# Fitting a helical minibinder to bacterial IF-3

This site on bacterial translation initiation factor IF-3 posed a problem of mixed chemistry: a tryptophan, a proline and several aliphatic side chains lay among charged residues. A binder had to cover the greasy parts while also accommodating the charges. All structures and outcomes here were computed, and none was tested in the lab.

Target sequence: MVVRRGTRQERVRLNAWIRAREVRLIDKDGKQVGIVKIEEALRRAREDFLDLVEIVPDSKPPVCRIIDYNKYKYEQKRRAKEARKKQKDVQQKEIRLSPVISDHDYNFKKNHIENFLKDGNRVKVTIKFKGRQIIHPEKGRQVLEKLTQDLSSVGTVEGNSRWQGKWLQVFFKPI

Starting 75-residue minibinder: QNAVEILEAILESLRGLSNAERIRASRRIVRALRRMAASADPETARDLREVIGILLHIIEYLEEEERKARRRRAQ

Predicted complex (target, then binder):
Amino acid sequence: MVVRRGTRQERVRLNAWIRAREVRLIDKDGKQVGIVKIEEALRRAREDFLDLVEIVPDSKPPVCRIIDYNKYKYEQKRRAKEARKKQKDVQQKEIRLSPVISDHDYNFKKNHIENFLKDGNRVKVTIKFKGRQIIHPEKGRQVLEKLTQDLSSVGTVEGNSRWQGKWLQVFFKPI
Amino acid sequence: QNAVEILEAILESLRGLSNAERIRASRRIVRALRRMAASADPETARDLREVIGILLHIIEYLEEEERKARRRRAQ
Repeated sequence: MVVRRGTRQERVRLNAWIRAREVRLIDKDGKQVGIVKIEEALRRAREDFLDLVEIVPDSKPPVCRIIDYNKYKYEQKRRAKEARKKQKDVQQKEIRLSPVISDHDYNFKKNHIENFLKDGNRVKVTIKFKGRQIIHPEKGRQVLEKLTQDLSSVGTVEGNSRWQGKWLQVFFKPI
Repeated sequence: QNAVEILEAILESLRGLSNAERIRASRRIVRALRRMAASADPETARDLREVIGILLHIIEYLEEEERKARRRRAQ
């Protein structure tokens, strides 16, 4: 039986689908039995009312384990979930604001930043200056200071704010 | 945040000047900041270069406004 893993199609061979004539067998208790013929490995799996699962197909001979197939699926799904969780912890989001942002738009964007931080994302906040706004850079700093105060329960500023061209940028990290 | 504080102090010192005066003063300040950056430690030089960059953007904006005003008067 060939089954998919996660969102990617992968083939896991079990029982009669295993094509090798000999396998390195691991029993239900995790003990390495050694190299046995496929018929003997299948017999042992049937005696225990379990499955013979090809866990390392590329080795010579392939490594197979006597285990409940549903338990095997569960463990593979759990490992994939843990790997995605680690990747999520390093994701970065970006939010852009005007130095003359209205109270309504400020609160809207603040709520988005707050949710990103609650989800564990690092957030780059960029103040974009246009036209005459560049001659009043203190207004952008004031917006960043207000955000720092309003978001203090969910995040902290990482390092110092920096100018990149006409843009004033700062990073927030989750607390 | 040294660059942000330096920039704001510079802009406060220019308060009340005409645009032409602001352009001239800002160009003098850029020259002075370039000299300071050439002999400063790496962290200070980076802050000074950030300030220089913003001042150049401000000068560019003010010069464009002066060009627009001259064009409107000539028409």

In the starting model, binder helix 1 lay against the target's Pro137, Glu138, Arg141 and Trp163. Helix 3 ran from the target's Arg162 past Trp163 to Ile134 and Ile135. Swaps below always refer to the binder.

## Around the target's Trp163

N2T/I54A was predicted to bind more tightly than the start and became the running best. In the binder's opening loop, Asn2 had lacked a steady contact, whereas Thr2 reached the target's Asn160. On helix 3, Ala54 kept the contact Ile54 had made with the target's Trp163. The binder's Val4 also gained the target's Leu168, and Leu11 gained Ile135. A smaller residue at 54 may have let the helices settle closer, but neither swap was tested alone.

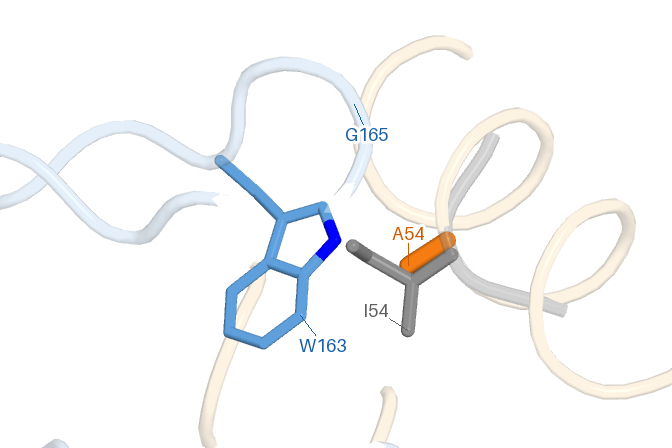
I54A near the target's Trp163 and Gly165, with the old binder laid onto the new pose; close-ups show old side chains in gray, new ones in orange and target residues in blue. Throughout, dashed lines are the polar contacts of just the one model drawn; the text follows the consensus of the predictions, so the two can differ.

With L7A/A38V, predicted affinity decreased sharply, and the binder could not be placed reliably. Leu7 on helix 1 had bridged the target's Pro137 and Trp163, while Ala38 on helix 2 had no regular partner. Alanine was probably too short to span those rings, though Val38 could have contributed.

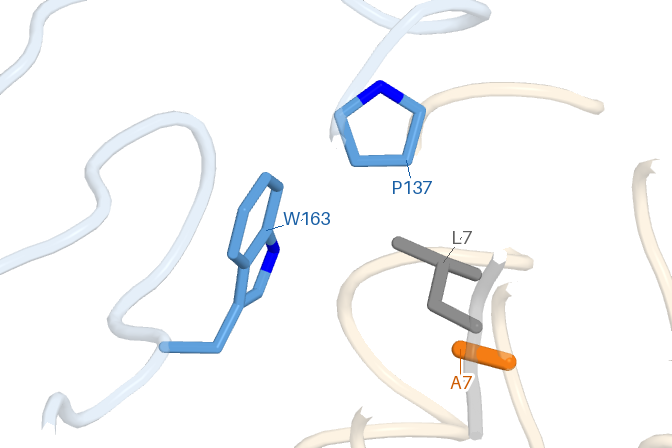
L7A laid onto the earlier pose, with the target's Pro137 and Trp163.

## The target's Arg162 and Arg141

R46Y/E50L was expected to be a far weaker binder. On helix 3, Arg46 had sat near the like-charged target Arg162. Glu50 had formed a salt bridge with that arginine and a hydrogen bond to the backbone of Trp163, neither possible for leucine. The binder moved elsewhere, with Tyr46 against the target's Arg65, Ile67 and Tyr72, and Leu50 against Tyr72. Any relief of repulsion apparently failed to make up for the loss.

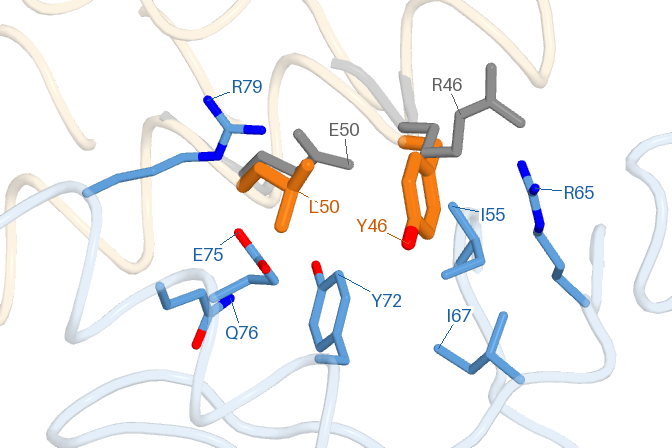
R46Y/E50L near the target's Arg65, Ile67 and Tyr72, with the old binder laid onto the new pose.

E5P/E8Q was predicted to bind much more weakly, with no dependable placement. The binder's Glu5 had only grazed the target's Arg141, but Glu8 had formed a salt bridge with it and touched Glu138. Glutamine removed that charge and proline may have distorted helix 1, so either could have been responsible.

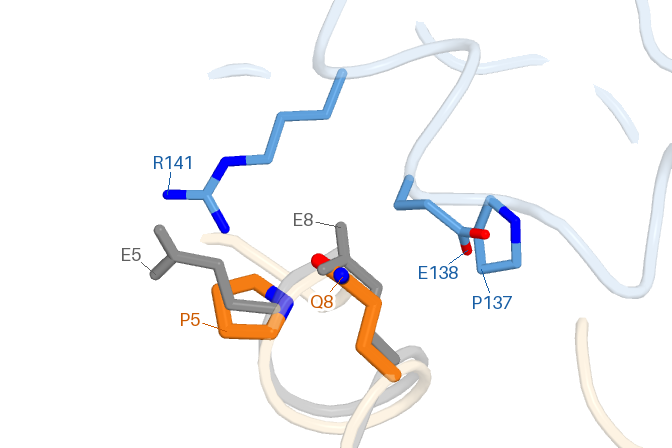
E5P/E8Q with the target's Pro137, Glu138 and Arg141.

Predicted affinity also decreased steeply for D47N/E50K, whose position was uncertain. The binder's Asp47 had been a marginal partner of the target's Arg162, and Glu50 a close one. Neutralizing one and reversing the other probably turned attraction into repulsion.

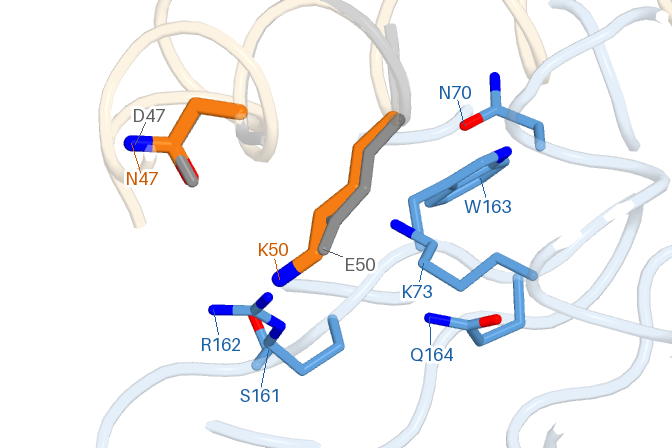
D47N/E50K laid onto the earlier pose, near the target's Arg162 and Trp163.

E8M/E50R was expected to reduce affinity greatly and gave no trustworthy complex. It removed the binder's acidic partners for the target's Arg141 and Arg162 together, so their separate costs were unknown.

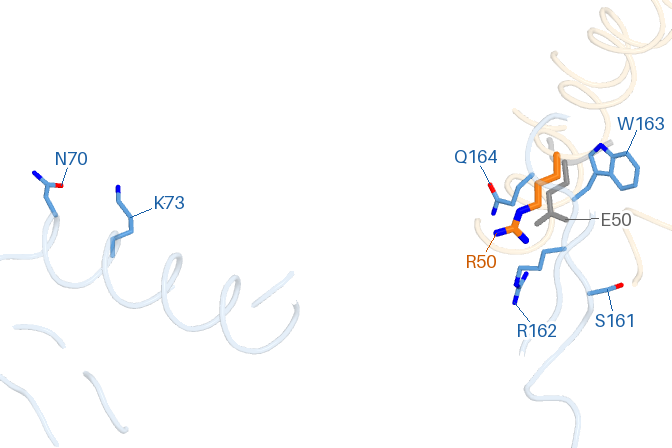
E50R near the target's Arg162 and Trp163.

## The target's Lys166 loop and the binder's outer positions

I52R/H57Y left predicted affinity about unchanged. Binder position 52 had no lasting target contact with either residue. Tyr57 lay against the target's Gly165 and Lys166 as His57 had, suggesting that either ring suited this loop, although the binder's Tyr61 lost the target's Ile134. The running best stayed N2T/I54A.

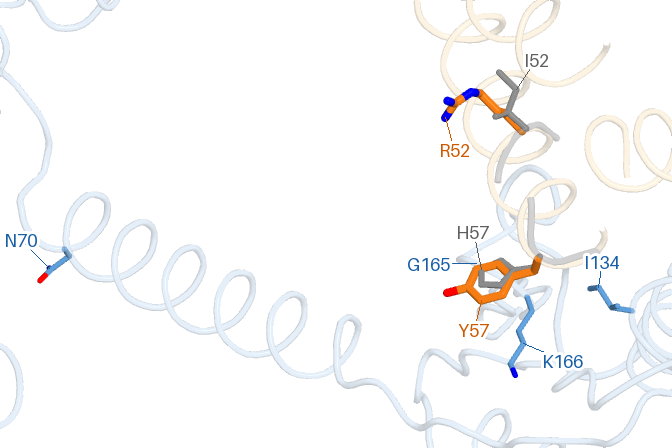
I52R/H57Y with the target's Ile134, Gly165 and Lys166.

R31E/R49K was predicted to bind about as tightly as the running best and was not kept. Neither binder position, on helices 2 and 3 respectively, engaged the target before or after, which probably explained why even a charge reversal passed unnoticed.

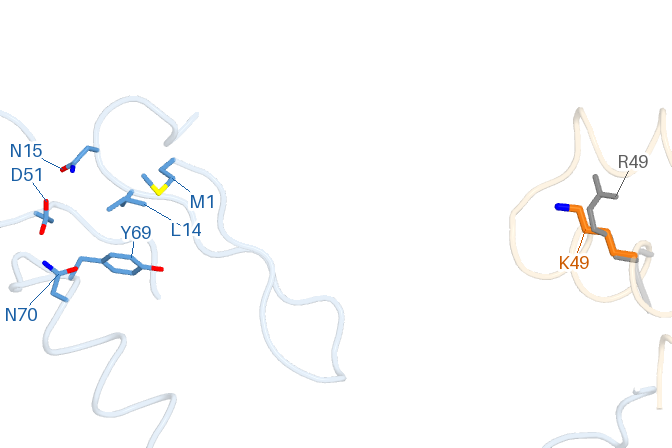
R49K with target residues including Asp51, Tyr69 and Asn70.

R49K/A54R was expected to be a weaker binder. Lys49 again stayed clear of the target, making Arg54 the likelier cause. It kept the target's Trp163, touched Ile134 and hydrogen-bonded to the backbones of Ile134 and Lys166, but the binder's Val4 lost the target's Leu168. Despite the new bonds, the long side chain may have hindered the close fit that alanine allowed.

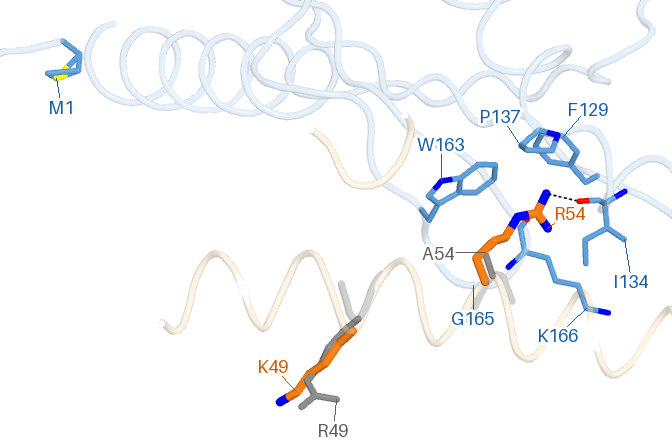
R49K/A54R with target residues including Ile134, Trp163 and Lys166.

## Helix 3 at the target's Ile134 and Ile135

For R49Y/I58W, predicted affinity decreased heavily, and no reliable arrangement emerged. The binder's Arg49 had no steady partner, whereas Ile58 had nestled against the target's Ile134 and Ile135. Tryptophan was plausibly too bulky there, though Tyr49 was not tested separately.

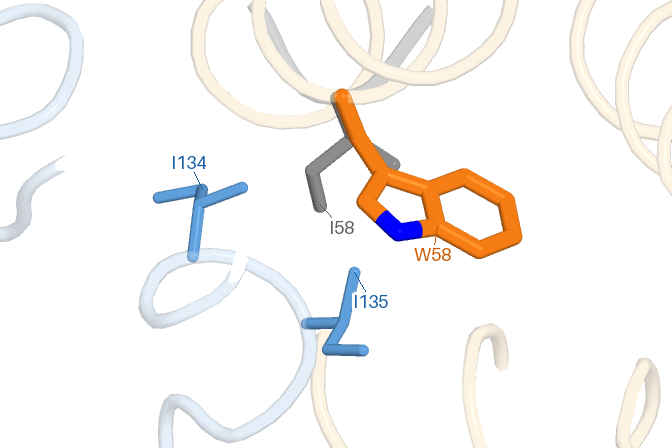
I58W with the target's Ile134 and Ile135.

R49I/I58F was likewise predicted to bind far more weakly. The binder relocated: Ile49, at a previously idle position, met the target's Ile55, Ile67 and Tyr69, while Phe58 left the isoleucine pair for Ala83, Arg84 and Gln87. Hydrophobicity alone seemed insufficient at 58, and the new greasy residue at 49 may have encouraged the move.

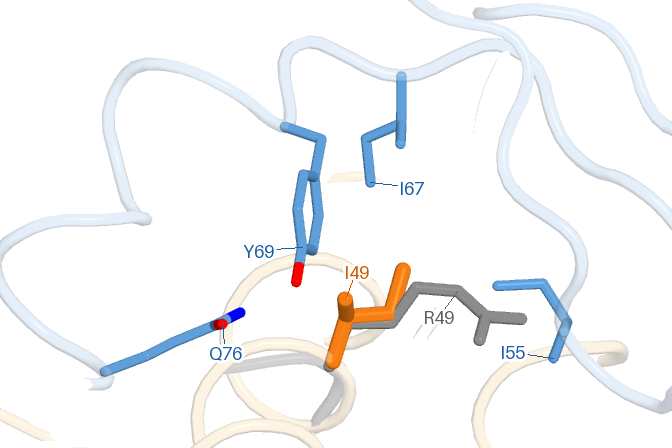
R49I near the target's Ile55, Ile67 and Tyr69, with the old binder laid onto the new pose.

## Helix 2 and the faces toward Arg162, Pro137 and Ile134

A38S/E50W was expected to reduce affinity drastically and left the placement unresolved. The binder's Ala38 had been outside the interface, so suspicion fell on Trp50, which could not reproduce glutamate's salt bridge to the target's Arg162. Every replacement of Glu50 had fared badly, though always alongside another swap.

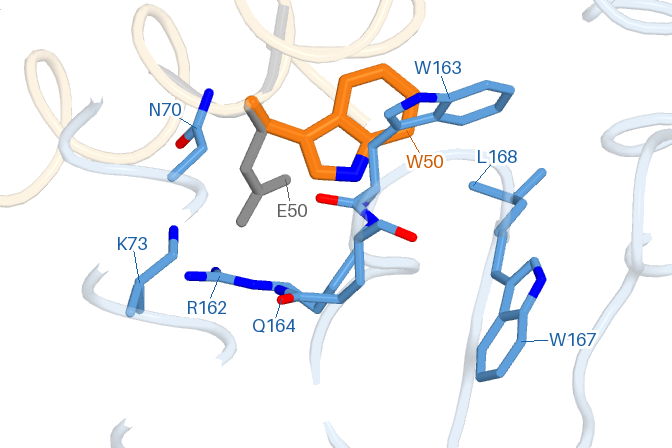
E50W laid onto the earlier pose, near the target's Arg162 and Trp163.

L7A/R49K was predicted to bind much more weakly, again without a convincing complex. Because Lys49 had been tolerated alongside R31E, this strengthened the inference that the binder needed Leu7's reach to the target's Pro137 and Trp163.

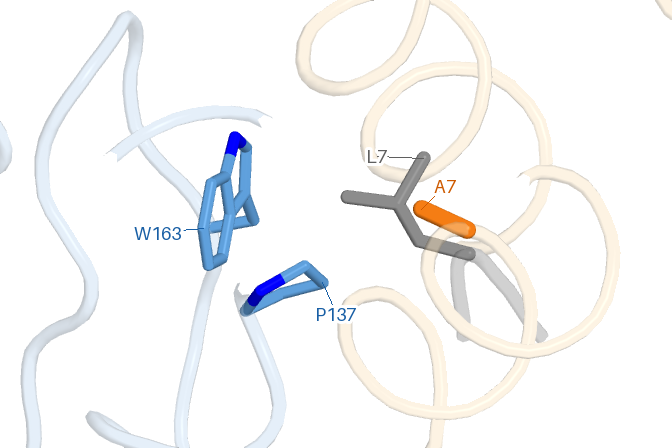
L7A laid onto the earlier pose, beside the target's Pro137 and Trp163.

A38D/R49K made no real difference to predicted affinity and was not carried forward. Neither binder position contacted the target steadily, before or after. Tolerance of aspartate at 38 suggested that the earlier losses involving this position came mainly from the accompanying swaps.

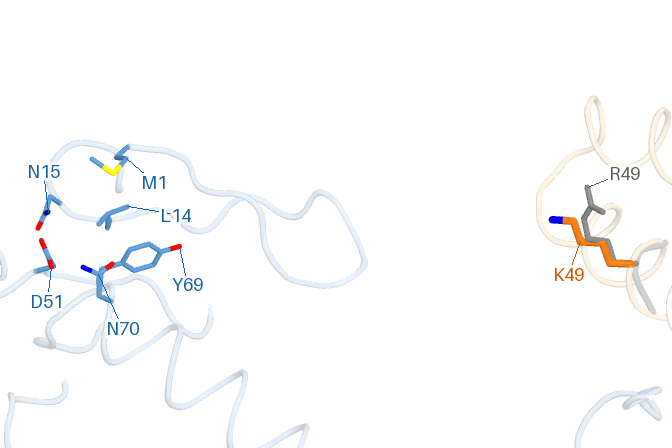
R49K with target residues including Leu14, Asn15 and Tyr69.

R31I/I58G was expected to be a far weaker binder and could not be positioned with confidence. The binder's Arg31 had been away from the interface. Gly58 offered no side chain to the target's Ile134 and Ile135, and glycine tends to destabilize helices. Together with the aromatic variants, this suggested that 58 needed a medium-sized aliphatic residue.

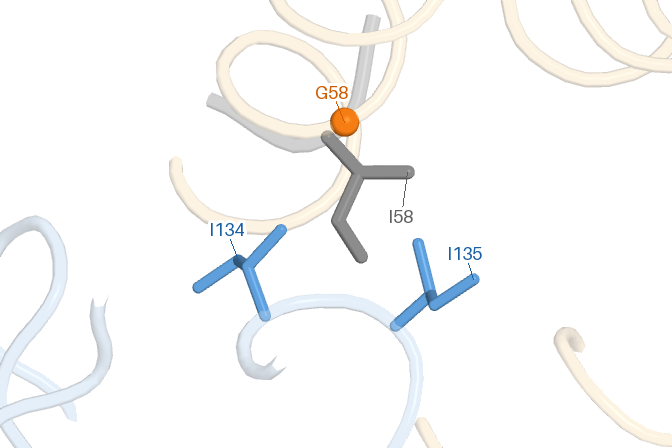
I58G laid onto the earlier pose, with the target's Ile134 and Ile135.

## Helix 1 along the target's Pro137 and Trp163

V4P/L11V was predicted to bind much more tightly and became the running best, in a shifted pose. The binder's Val4 had touched the target's Pro137, Arg141, Trp163 and Leu168; Pro4 kept the last two and added Ser161. Val11 retained the target's Pro137 but, unlike Leu11, missed Ile135, as did the binder's Ile58. Proline is often comfortable at the start of a helix, and its ring may have fitted well against the tryptophan. The contacts alone did not explain so large a gain, and neither swap was isolated.

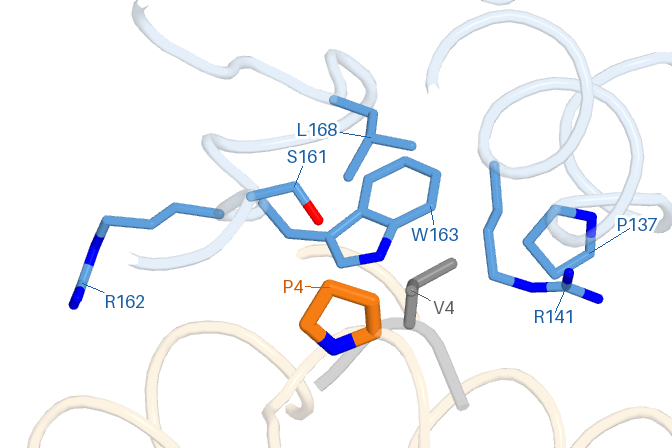
V4P with target residues including Ser161, Trp163 and Leu168.

## What the target favored

The best design overall carried N2T/V4P/L11V/I54A. It had a confidently modelled interface and was predicted to bind far more tightly than the start.

Final sequence: QTAPEILEAIVESLRGLSNAERIRASRRIVRALRRMAASADPETARDLREVIGALLHIIEYLEEEERKARRRRAQ

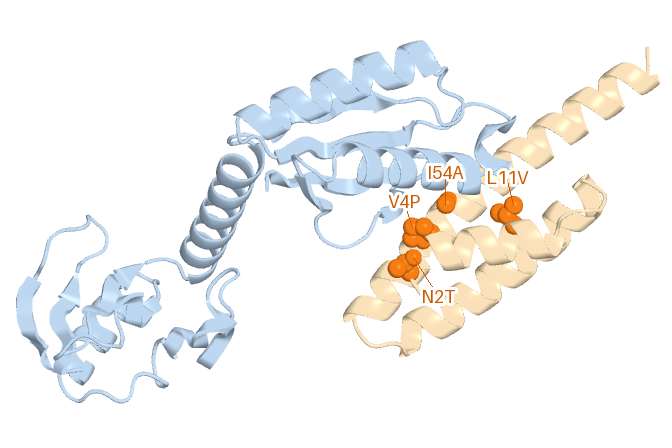
The final complex, with the target in pale blue, the binder in pale orange and side chains that differ from the start as orange spheres.

The predictions favored compact nonpolar cover for the target's Trp163 and Pro137, supplied by the binder's Pro4, Leu7, Val11 and Ala54, with Thr2 reaching the target's Asn160. Further along, binder Ile58 met the target's Ile134, Tyr61 covered the stretch from Gly131 to Ile135, and either histidine or tyrosine at 57 suited the Lys166 loop.

They also favored acids opposite the target's arginines: binder Glu50, supported by Asp47, at Arg162 and, on less direct evidence, Glu8 at Arg141. Binder positions 31, 38, 49 and 52 accepted the charged replacements tried. The changes to avoid, judging from these paired swaps, were removing those acids, shortening Leu7 to alanine, putting arginine at 54, and replacing Ile58 with glycine or an aromatic residue.